The target is a DinB superfamily protein from Planctomycetota. The binder, a nanobody, is modelled against a site made of a helical face and nearby loops.

Target sequence: MPIESTPNHNIRPQGDSAADAFIAESRQTLDSAQQKIVHCLDQLTEDDLQWRPFPSANSLQMIVLHLCGNVRQWIMHGVGEQPDVRNRPQEFAEQPRLAKAVLLAQLSQTIADADAVLREFDIQRLTEARNVQGFDANLLSVIYDSVSHFVGHTHQIVYITRLRLGDAYRFAWVPEGIDRAQGGE

Starting nanobody: QVQLQESGGGLVQPGGSLRLSCAASGFTFNVYAMSWVRQAPGEGREWVSRINKYGDETYYADSVKGRFTIARDNVKNTLYLLMDSLKSDDTAVYYCARLNYYYRPNGAADYWGQGTQVTVSS

Folding the sequences together gives this model.
Amino acid sequence: MPIESTPNHNIRPQGDSAADAFIAESRQTLDSAQQKIVHCLDQLTEDDLQWRPFPSANSLQMIVLHLCGNVRQWIMHGVGEQPDVRNRPQEFAEQPRLAKAVLLAQLSQTIADADAVLREFDIQRLTEARNVQGFDANLLSVIYDSVSHFVGHTHQIVYITRLRLGDAYRFAWVPEGIDRAQGGE
Amino acid sequence: QVQLQESGGGLVQPGGSLRLSCAASGFTFNVYAMSWVRQAPGEGREWVSRINKYGDETYYADSVKGRFTIARDNVKNTLYLLMDSLKSDDTAVYYCARLNYYYRPNGAADYWGQGTQVTVSS
Repeated sequence: MPIESTPNHNIRPQGDSAADAFIAESRQTLDSAQQKIVHCLDQLTEDDLQWRPFPSANSLQMIVLHLCGNVRQWIMHGVGEQPDVRNRPQEFAEQPRLAKAVLLAQLSQTIADADAVLREFDIQRLTEARNVQGFDANLLSVIYDSVSHFVGHTHQIVYITRLRLGDAYRFAWVPEGIDRAQGGE
Repeated sequence: QVQLQESGGGLVQPGGSLRLSCAASGFTFNVYAMSWVRQAPGEGREWVSRINKYGDETYYADSVKGRFTIARDNVKNTLYLLMDSLKSDDTAVYYCARLNYYYRPNGAADYWGQGTQVTVSS
């Protein structure tokens, strides 16, 4: 039974600017996406993280490392002004197999670092120009694009997980109706 | 399977203190926000406190603000509620709850434990 869903008791006061709401939603979206990725990987074996449907496809390990690289470049470097240390080609190259715990720890650290940048972000800067990954944008677009990219790959991970597990896949919540029995995520 | 086990309740005099614990297992604790909820006899459930997955953003109901402290230990997978200056109105069963952000922006509790009784009386 949901207990926490009391009216008007979210963590943001009424009257926050649209810019404040954008940052809050961006942080929440990354949290939701991380929960989905962890839920998927917790059901998979170490071998499943390396599985590819065909040789040129990306494994789950590759996708997670790609997400970490994108967020560090777009959020930590683009928004947080930290050095750009991304090696994007390496994310898609053959790499040593990482244990699940190591991969999840890297994801967790990446999300924590991004959250810190977003939490401390001065919303007056949203329209500032930036060049990130060779693209000219403003900071609103940099945040929006990185978060949207993260969500896209998150659902790719969900789909691959379902391909591996079939009927053994456990949904994060149990829907009430039959029309949600096939997984409504 | 997700398990949440509360402990540390008991009988205490007004003005006293208690520390509640909630041991979590069966899921990756450090990616979930957590909450304490209480239910007094004959009453509905009342939200008490919430803490984010990192432990660095905390929120309290007005009725407990300044007296209760929520904390978590992500190494031990344990949630805490430190209750000071207890009043008779704090008498309730206290539940530890895991928050699921699939129901954004207001997270909803998707699992909670059996509860631990706190009784404040002279």

All structures and binding outcomes here are computed, with no measurements behind them. Numbering is sequential along each chain rather than Kabat or IMGT. Each mutant is compared with the reference, the best design so far.

## Mutant 1: N52H, R104E

Binder Asn52 in CDR2 grazes target Arg119, while Arg104 in CDR3 has no stable partner. Looking at N52H with R104E, the predicted call is reduced binding. No reliable complex emerges, and the sparse original contacts don't explain the loss.

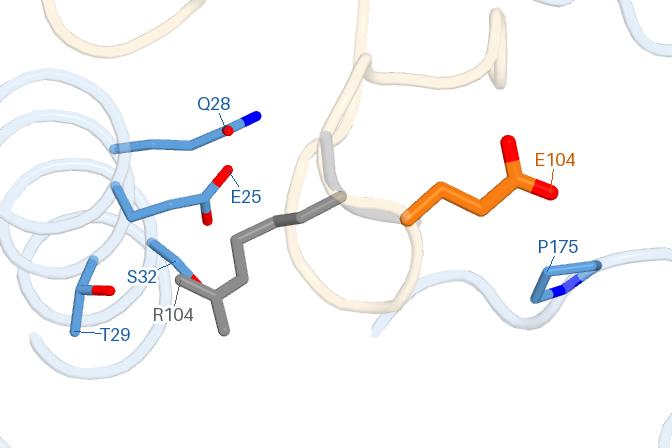
R104E near target Glu25, Gln28 and Ser32, with the old side chain gray, the new one orange and target residues blue. These views use one predicted model apiece and draw its polar contacts as dashes; the text follows the consensus of the predictions, so the two can differ.

## Mutant 2: D56A, Y101N, R104Y

Binder Asp56 in CDR2 salt-bridges target Arg119. In CDR3, Tyr101 brushes target Gln28, Ser32 and Gln35, and binder Arg104 is free. Should the binder carry these substitutions, its predicted affinity holds about steady, so they are not kept.

Binder positions 56 and 57 both lose their bridges to target Arg119. However, the new Asn101 hydrogen-bonds to target Gln28, Asp31, Ser32 and Gln35, and binder Tyr104 and Tyr102 meet target Arg12 and His39, respectively. Gains and losses may cancel.

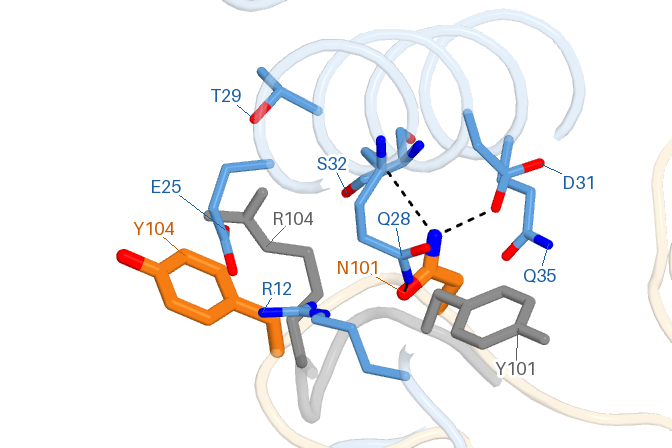
Y101N and R104Y with target Arg12, Gln28, Asp31, Ser32 and Gln35.

## Mutant 3: Y32M, E57R, Y102A

Binder Tyr32 in CDR1 rests on target Gln35, Glu57 in CDR2 pairs with target Arg27 and Arg119, and Tyr102 in CDR3 lies against target Lys36 and Glu185. For this variant, the computed strength of binding shrinks. The docking is uncertain, but placing arginine beside target arginines plausibly contributes.

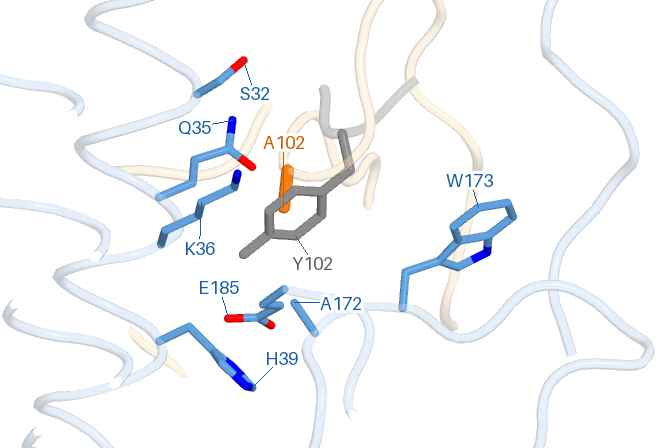
Y102A among target Lys36, His39, Trp173 and Glu185.

## Mutant 4: Y32F, Y59N

Binder Tyr32 contacts target Gln35, and Tyr59 in CDR2 contacts target Ile11. Per the model, this pair probably leaves recognition intact, and the reference stands.

The new Phe32 still meets target Gln35, suggesting the hydroxyl is dispensable. Binder Asn59 loses contact, while binder Tyr101 gains a backbone hydrogen bond to target Ser32.

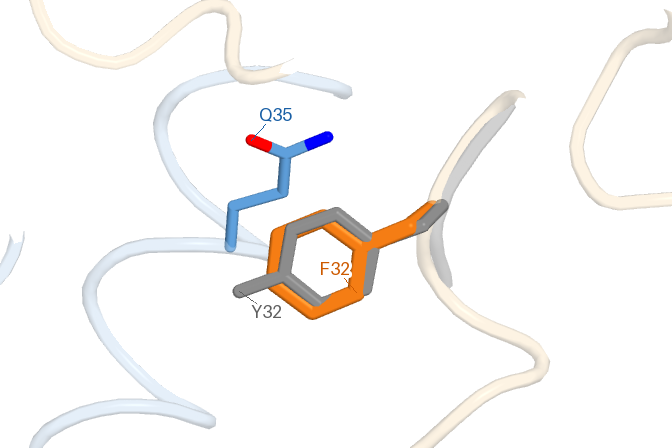
Y32F beside target Gln35.

## Mutant 5: K53S, E57D, P105S

Binder Lys53 in CDR2 salt-bridges target Asp31 and hydrogen-bonds to target Gln34. Binder Glu57 pairs with target Arg27 and Arg119, and Pro105 in CDR3 skims target Glu25 and Gln28. Here the predicted call is reduced binding. There is no dependable pose to inspect, but the shorter side chains at 53 and 57 may fall short of their partners.

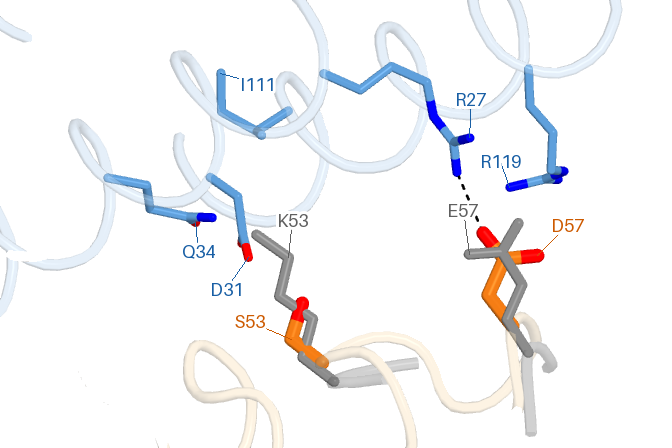
E57D and K53S with target Arg27, Asp31, Gln34 and Arg119.

## Mutant 6: V31Q, Y54Q, L99R

Binder Val31 in CDR1 sits against target Gln34 and Val38, its backbone bonded to target Gln35. Tyr54 in CDR2 covers target Ala112 and Asp115, and Leu99 in CDR3 grazes target Gln35. Should the binder carry this set, its affinity is expected to fall. The model cannot place it reliably, perhaps because polar side chains suit the nonpolar target Val38 and Ala112 poorly.

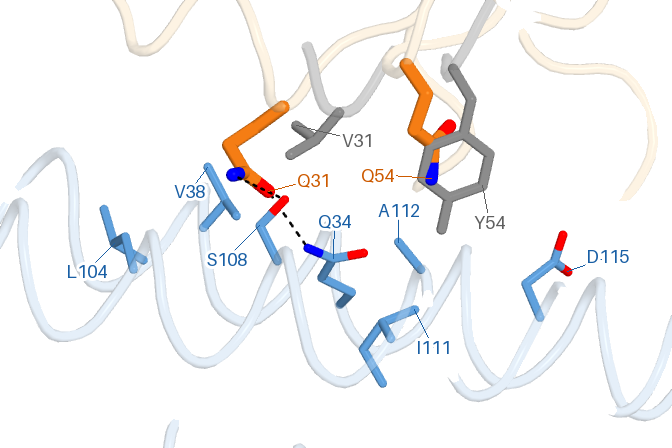
V31Q and Y54Q with target Gln34, Val38, Ala112 and Asp115.

## Mutant 7: N100A, Y103R, N106Q

These CDR3 residues make only glancing contacts: Asn100 with target Gln35 and Ala172, Tyr103 with target Trp173, and Asn106 with target Thr6 and Asn10. For this variant, the predicted strength of binding grows, and it becomes the reference.

Of the new residues, only Ala100 touches the target, lightly at Gln35. Binder Tyr101, however, now settles against target Asp31 and Ser32, so the benefit may come through loop shape.

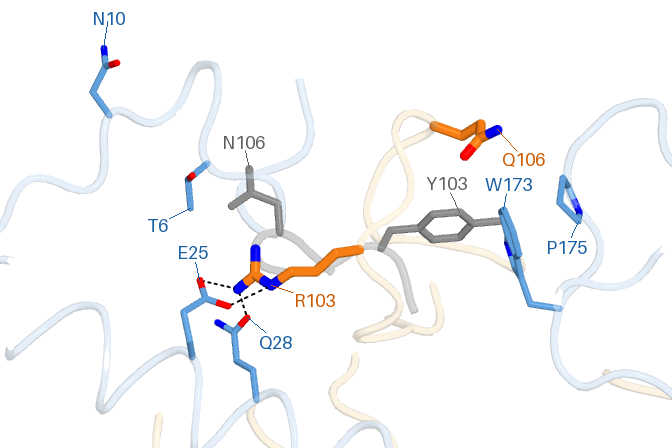
Y103R and N106Q with target Thr6, Asn10 and Trp173.

## Mutant 8: K53N, Y101S

Binder Lys53 bonds to target Asp31 and Gln34, and binder Tyr101 lies across target Gln28, Asp31 and Ser32. Per the model, this pair probably impairs recognition. No convincing pose results. Removing both a charge partner and a ring around target Asp31 is a likely cause.

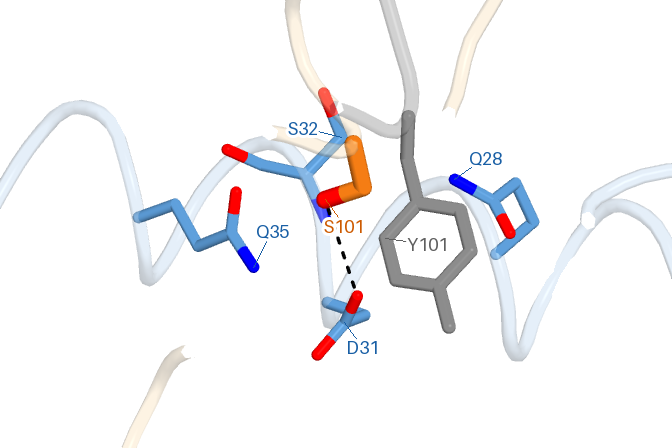
Y101S with target Gln28, Asp31, Ser32 and Gln35.

## Mutant 9: Y54R, Y102F, R104G

Binder Tyr54 rests on target Ala112, binder Tyr102 touches target Lys36, Ala172 and Trp173, and binder Arg104 remains free. Looking at this set, the predicted call is sharply reduced binding. Without a trustworthy complex, the cause is a guess: arginine may fit poorly over target Ala112, or glycine may loosen CDR3.

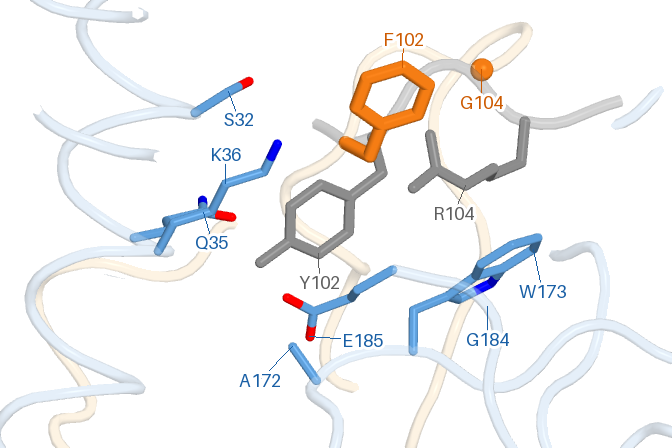
Y102F and R104G with target Lys36, Ala172 and Trp173.

## Mutant 10: K53Y, Y102W, Q106I

Binder Lys53 holds target Asp31 and Gln34, binder Tyr102 meets target Lys36, Ala172 and Trp173, and binder Gln106 has no lasting contact. Should the binder carry these substitutions, its predicted affinity falls steeply. Its placement is unresolved, though a lost salt bridge and added bulk could both contribute.

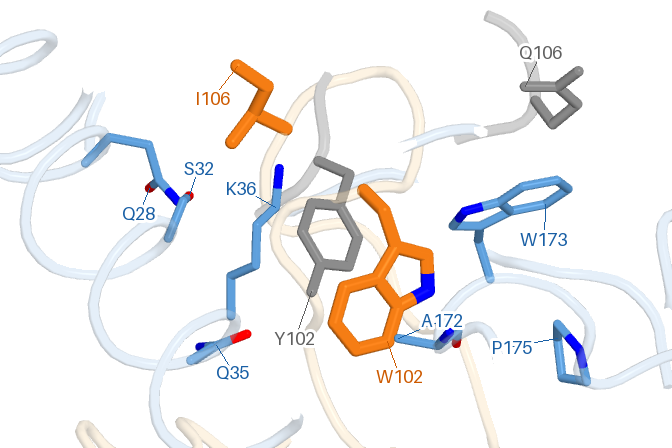
Y102W and Q106I with target Gln28, Lys36 and Trp173.

## Mutant 11: E57D, R103Y

Binder Glu57 bridges target Arg27 and Arg119, while binder Arg103, here reverted to tyrosine, has no stable partner. For this variant, the modelled strength of binding shrinks.

The nanobody shifts. Its Tyr103 meets target Trp173, but its Asp57 loses the bridges and its Val31 stops packing against target Gln35. Aspartate may be too short, although the reversion could also matter.

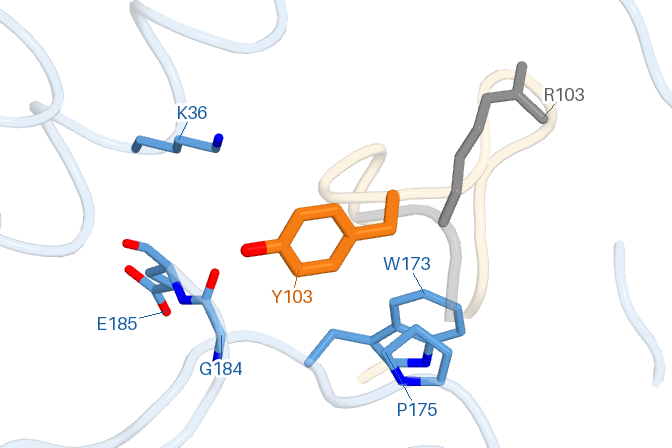
R103Y near target Trp173 and Gly184, with the old binder overlaid on the new pose.

## Mutant 12: Y102N, G107Q, A108I

In CDR3, Tyr102 contacts target Lys36, Ala172 and Trp173, while binder Gly107 grazes target Ser5 and binder Ala108 is free. Per the model, this set probably enhances recognition, and it is carried forward.

The pose moves, and the new Asn102 and Ile108 both meet target Trp173, while the new Gln107 brushes target Gln35. Binder Thr28 adds a backbone hydrogen bond to target Asp42. Binder Tyr101 bonds to target Asp31 and gains packing against target Gln35, which binder Val31 loses. The gain may reflect this broader reseating.

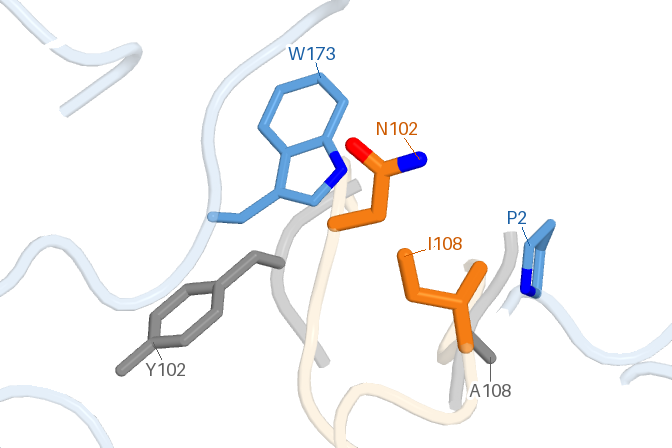
Y102N and A108I near target Pro2 and Trp173, with the old binder overlaid on the new pose.

## Mutant 13: Y54V, Y59F, L99I

Binder Tyr54, Tyr59 and Leu99 touch target Ala112, His9 and, faintly, Gln35, respectively. The predicted call for this set is reduced binding. The new Val54 and Phe59 both lose contact, which apparently outweighs a backbone hydrogen bond from binder Ile99 to target Gln35.

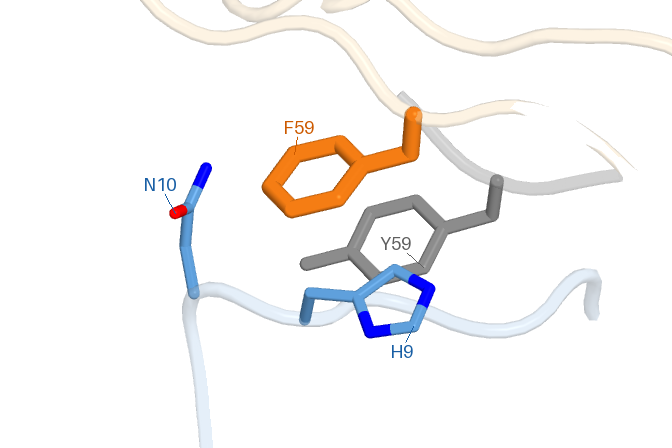
Y59F beside target His9 and Asn10.

## Mutant 14: P105G, A109P

In CDR3, the Pro105 backbone hydrogen-bonds to target Gln28, and binder Ala109 rests on target Ile3. Should the binder carry this pair, its affinity is predicted to rise, making it the new reference.

Binder Gly105 keeps the backbone bond, and binder Pro109 only skims target Glu4. These contacts don't explain the gain, which may involve backbone geometry.

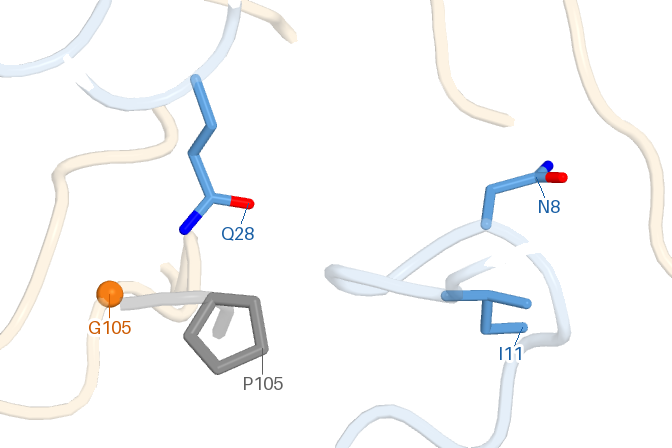
P105G with target Asn8, Ile11 and Gln28.

## Mutant 15: T28R, V31M, I108D

In CDR1, Thr28 touches target Val38 and hydrogen-bonds to target Asp42 through side chain and backbone. Binder Val31 sits on target Gln34 and Val38, and binder Ile108 now only grazes target His9 and Trp173. For this variant, the predicted strength of binding shrinks.

The new Arg28 salt-bridges target Asp42 and the new Met31 adds packing against target Gln35, but binder Asp108 finds no partner. As the pose shifts, binder Trp47 leaves target Thr6, and binder Tyr101 loses its packing with target Gln28 and backbone bond to target Gln35. Local gains seem to cost more elsewhere.

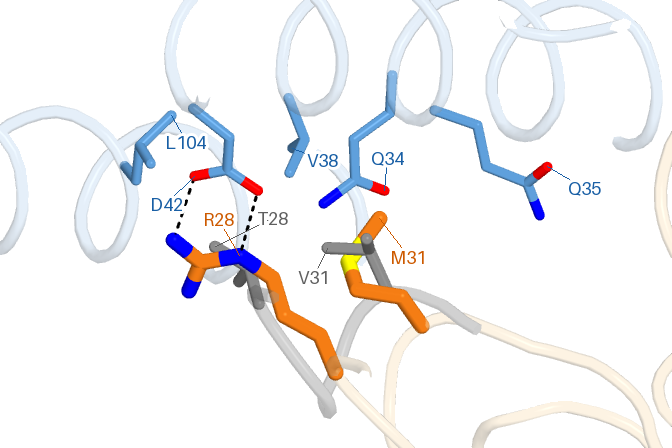
V31M and T28R with target Gln34, Gln35, Val38 and Asp42.

## Mutant 16: R50T, Y101S, Q107H

Arg50 in CDR2 hydrogen-bonds to the backbone of target Asn8. Binder Tyr101 spans target Gln28, Asp31, Ser32 and Gln35, and binder Gln107 brushes target His9, Asn10, Asp31 and Gln35. Per the model, this set probably impairs recognition severely.

In a shifted pose, the new Thr50 and His107 both touch target His9. Binder Ser101 retains hydrogen bonds to target Asp31 and Gln35, so the lost ring packing and lost grip on target Asn8 are likelier causes.

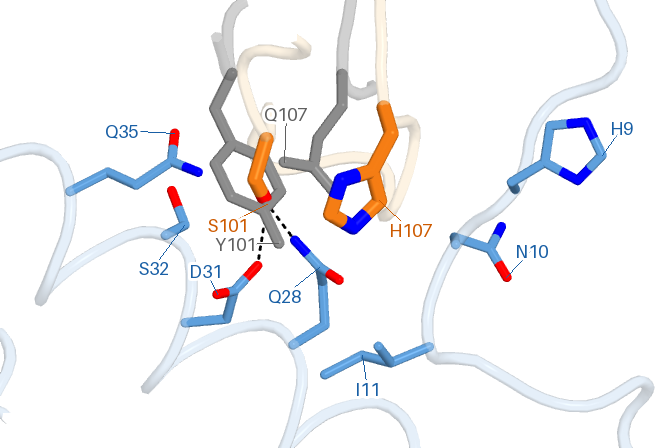
Y101S and Q107H with target His9, Gln28, Asp31 and Gln35.

## The resulting design

Mutant 14 is the overall best, with far better predicted binding than the start. It carries N100A, Y102N, Y103R, P105G, N106Q, G107Q, A108I and A109P, all in CDR3.

Final sequence: QVQLQESGGGLVQPGGSLRLSCAASGFTFNVYAMSWVRQAPGEGREWVSRINKYGDETYYADSVKGRFTIARDNVKNTLYLLMDSLKSDDTAVYYCARLAYNRRGQQIPDYWGQGTQVTVSS

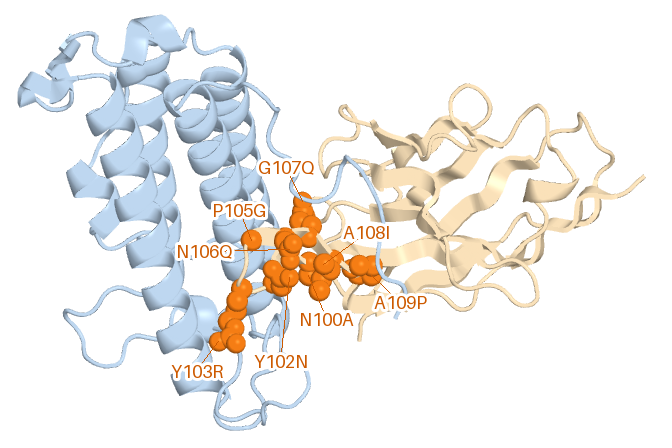
The final complex, with the target pale blue, the binder pale orange and side chains that differ from the start as orange spheres.

## What this target wants

Substitutions came in groups, so preferences at single positions are inferences. At the center, the predictions favor binder Tyr101 lying along the target helix from Gln28 to Gln35, and a positive binder Lys53 paired with target Asp31. In CDR1, they favor compact Thr28 and Val31 around target Val38, with an aromatic at binder position 32 against target Gln35.

Around that core, binder Tyr54 covers target Ala112, and binder Arg50 and framework Trp47 hold the target loop at Asn8. Binder Asp56 pairs with target Arg119, though its loss is tolerated in one combination. CDR3 is the place to vary, and its shape seems important: in the final model, its Asn102 and Arg103 meet target Trp173, its Gly105 backbone bonds to target Gln28, and its Gln106 touches target Asn10.

The predictions disfavor every tested combination that replaces binder Val31, Lys53, Tyr54 or Glu57, or trims binder Tyr101 to serine. They also caution against trading contacts along the central helix for a new salt bridge at the edge.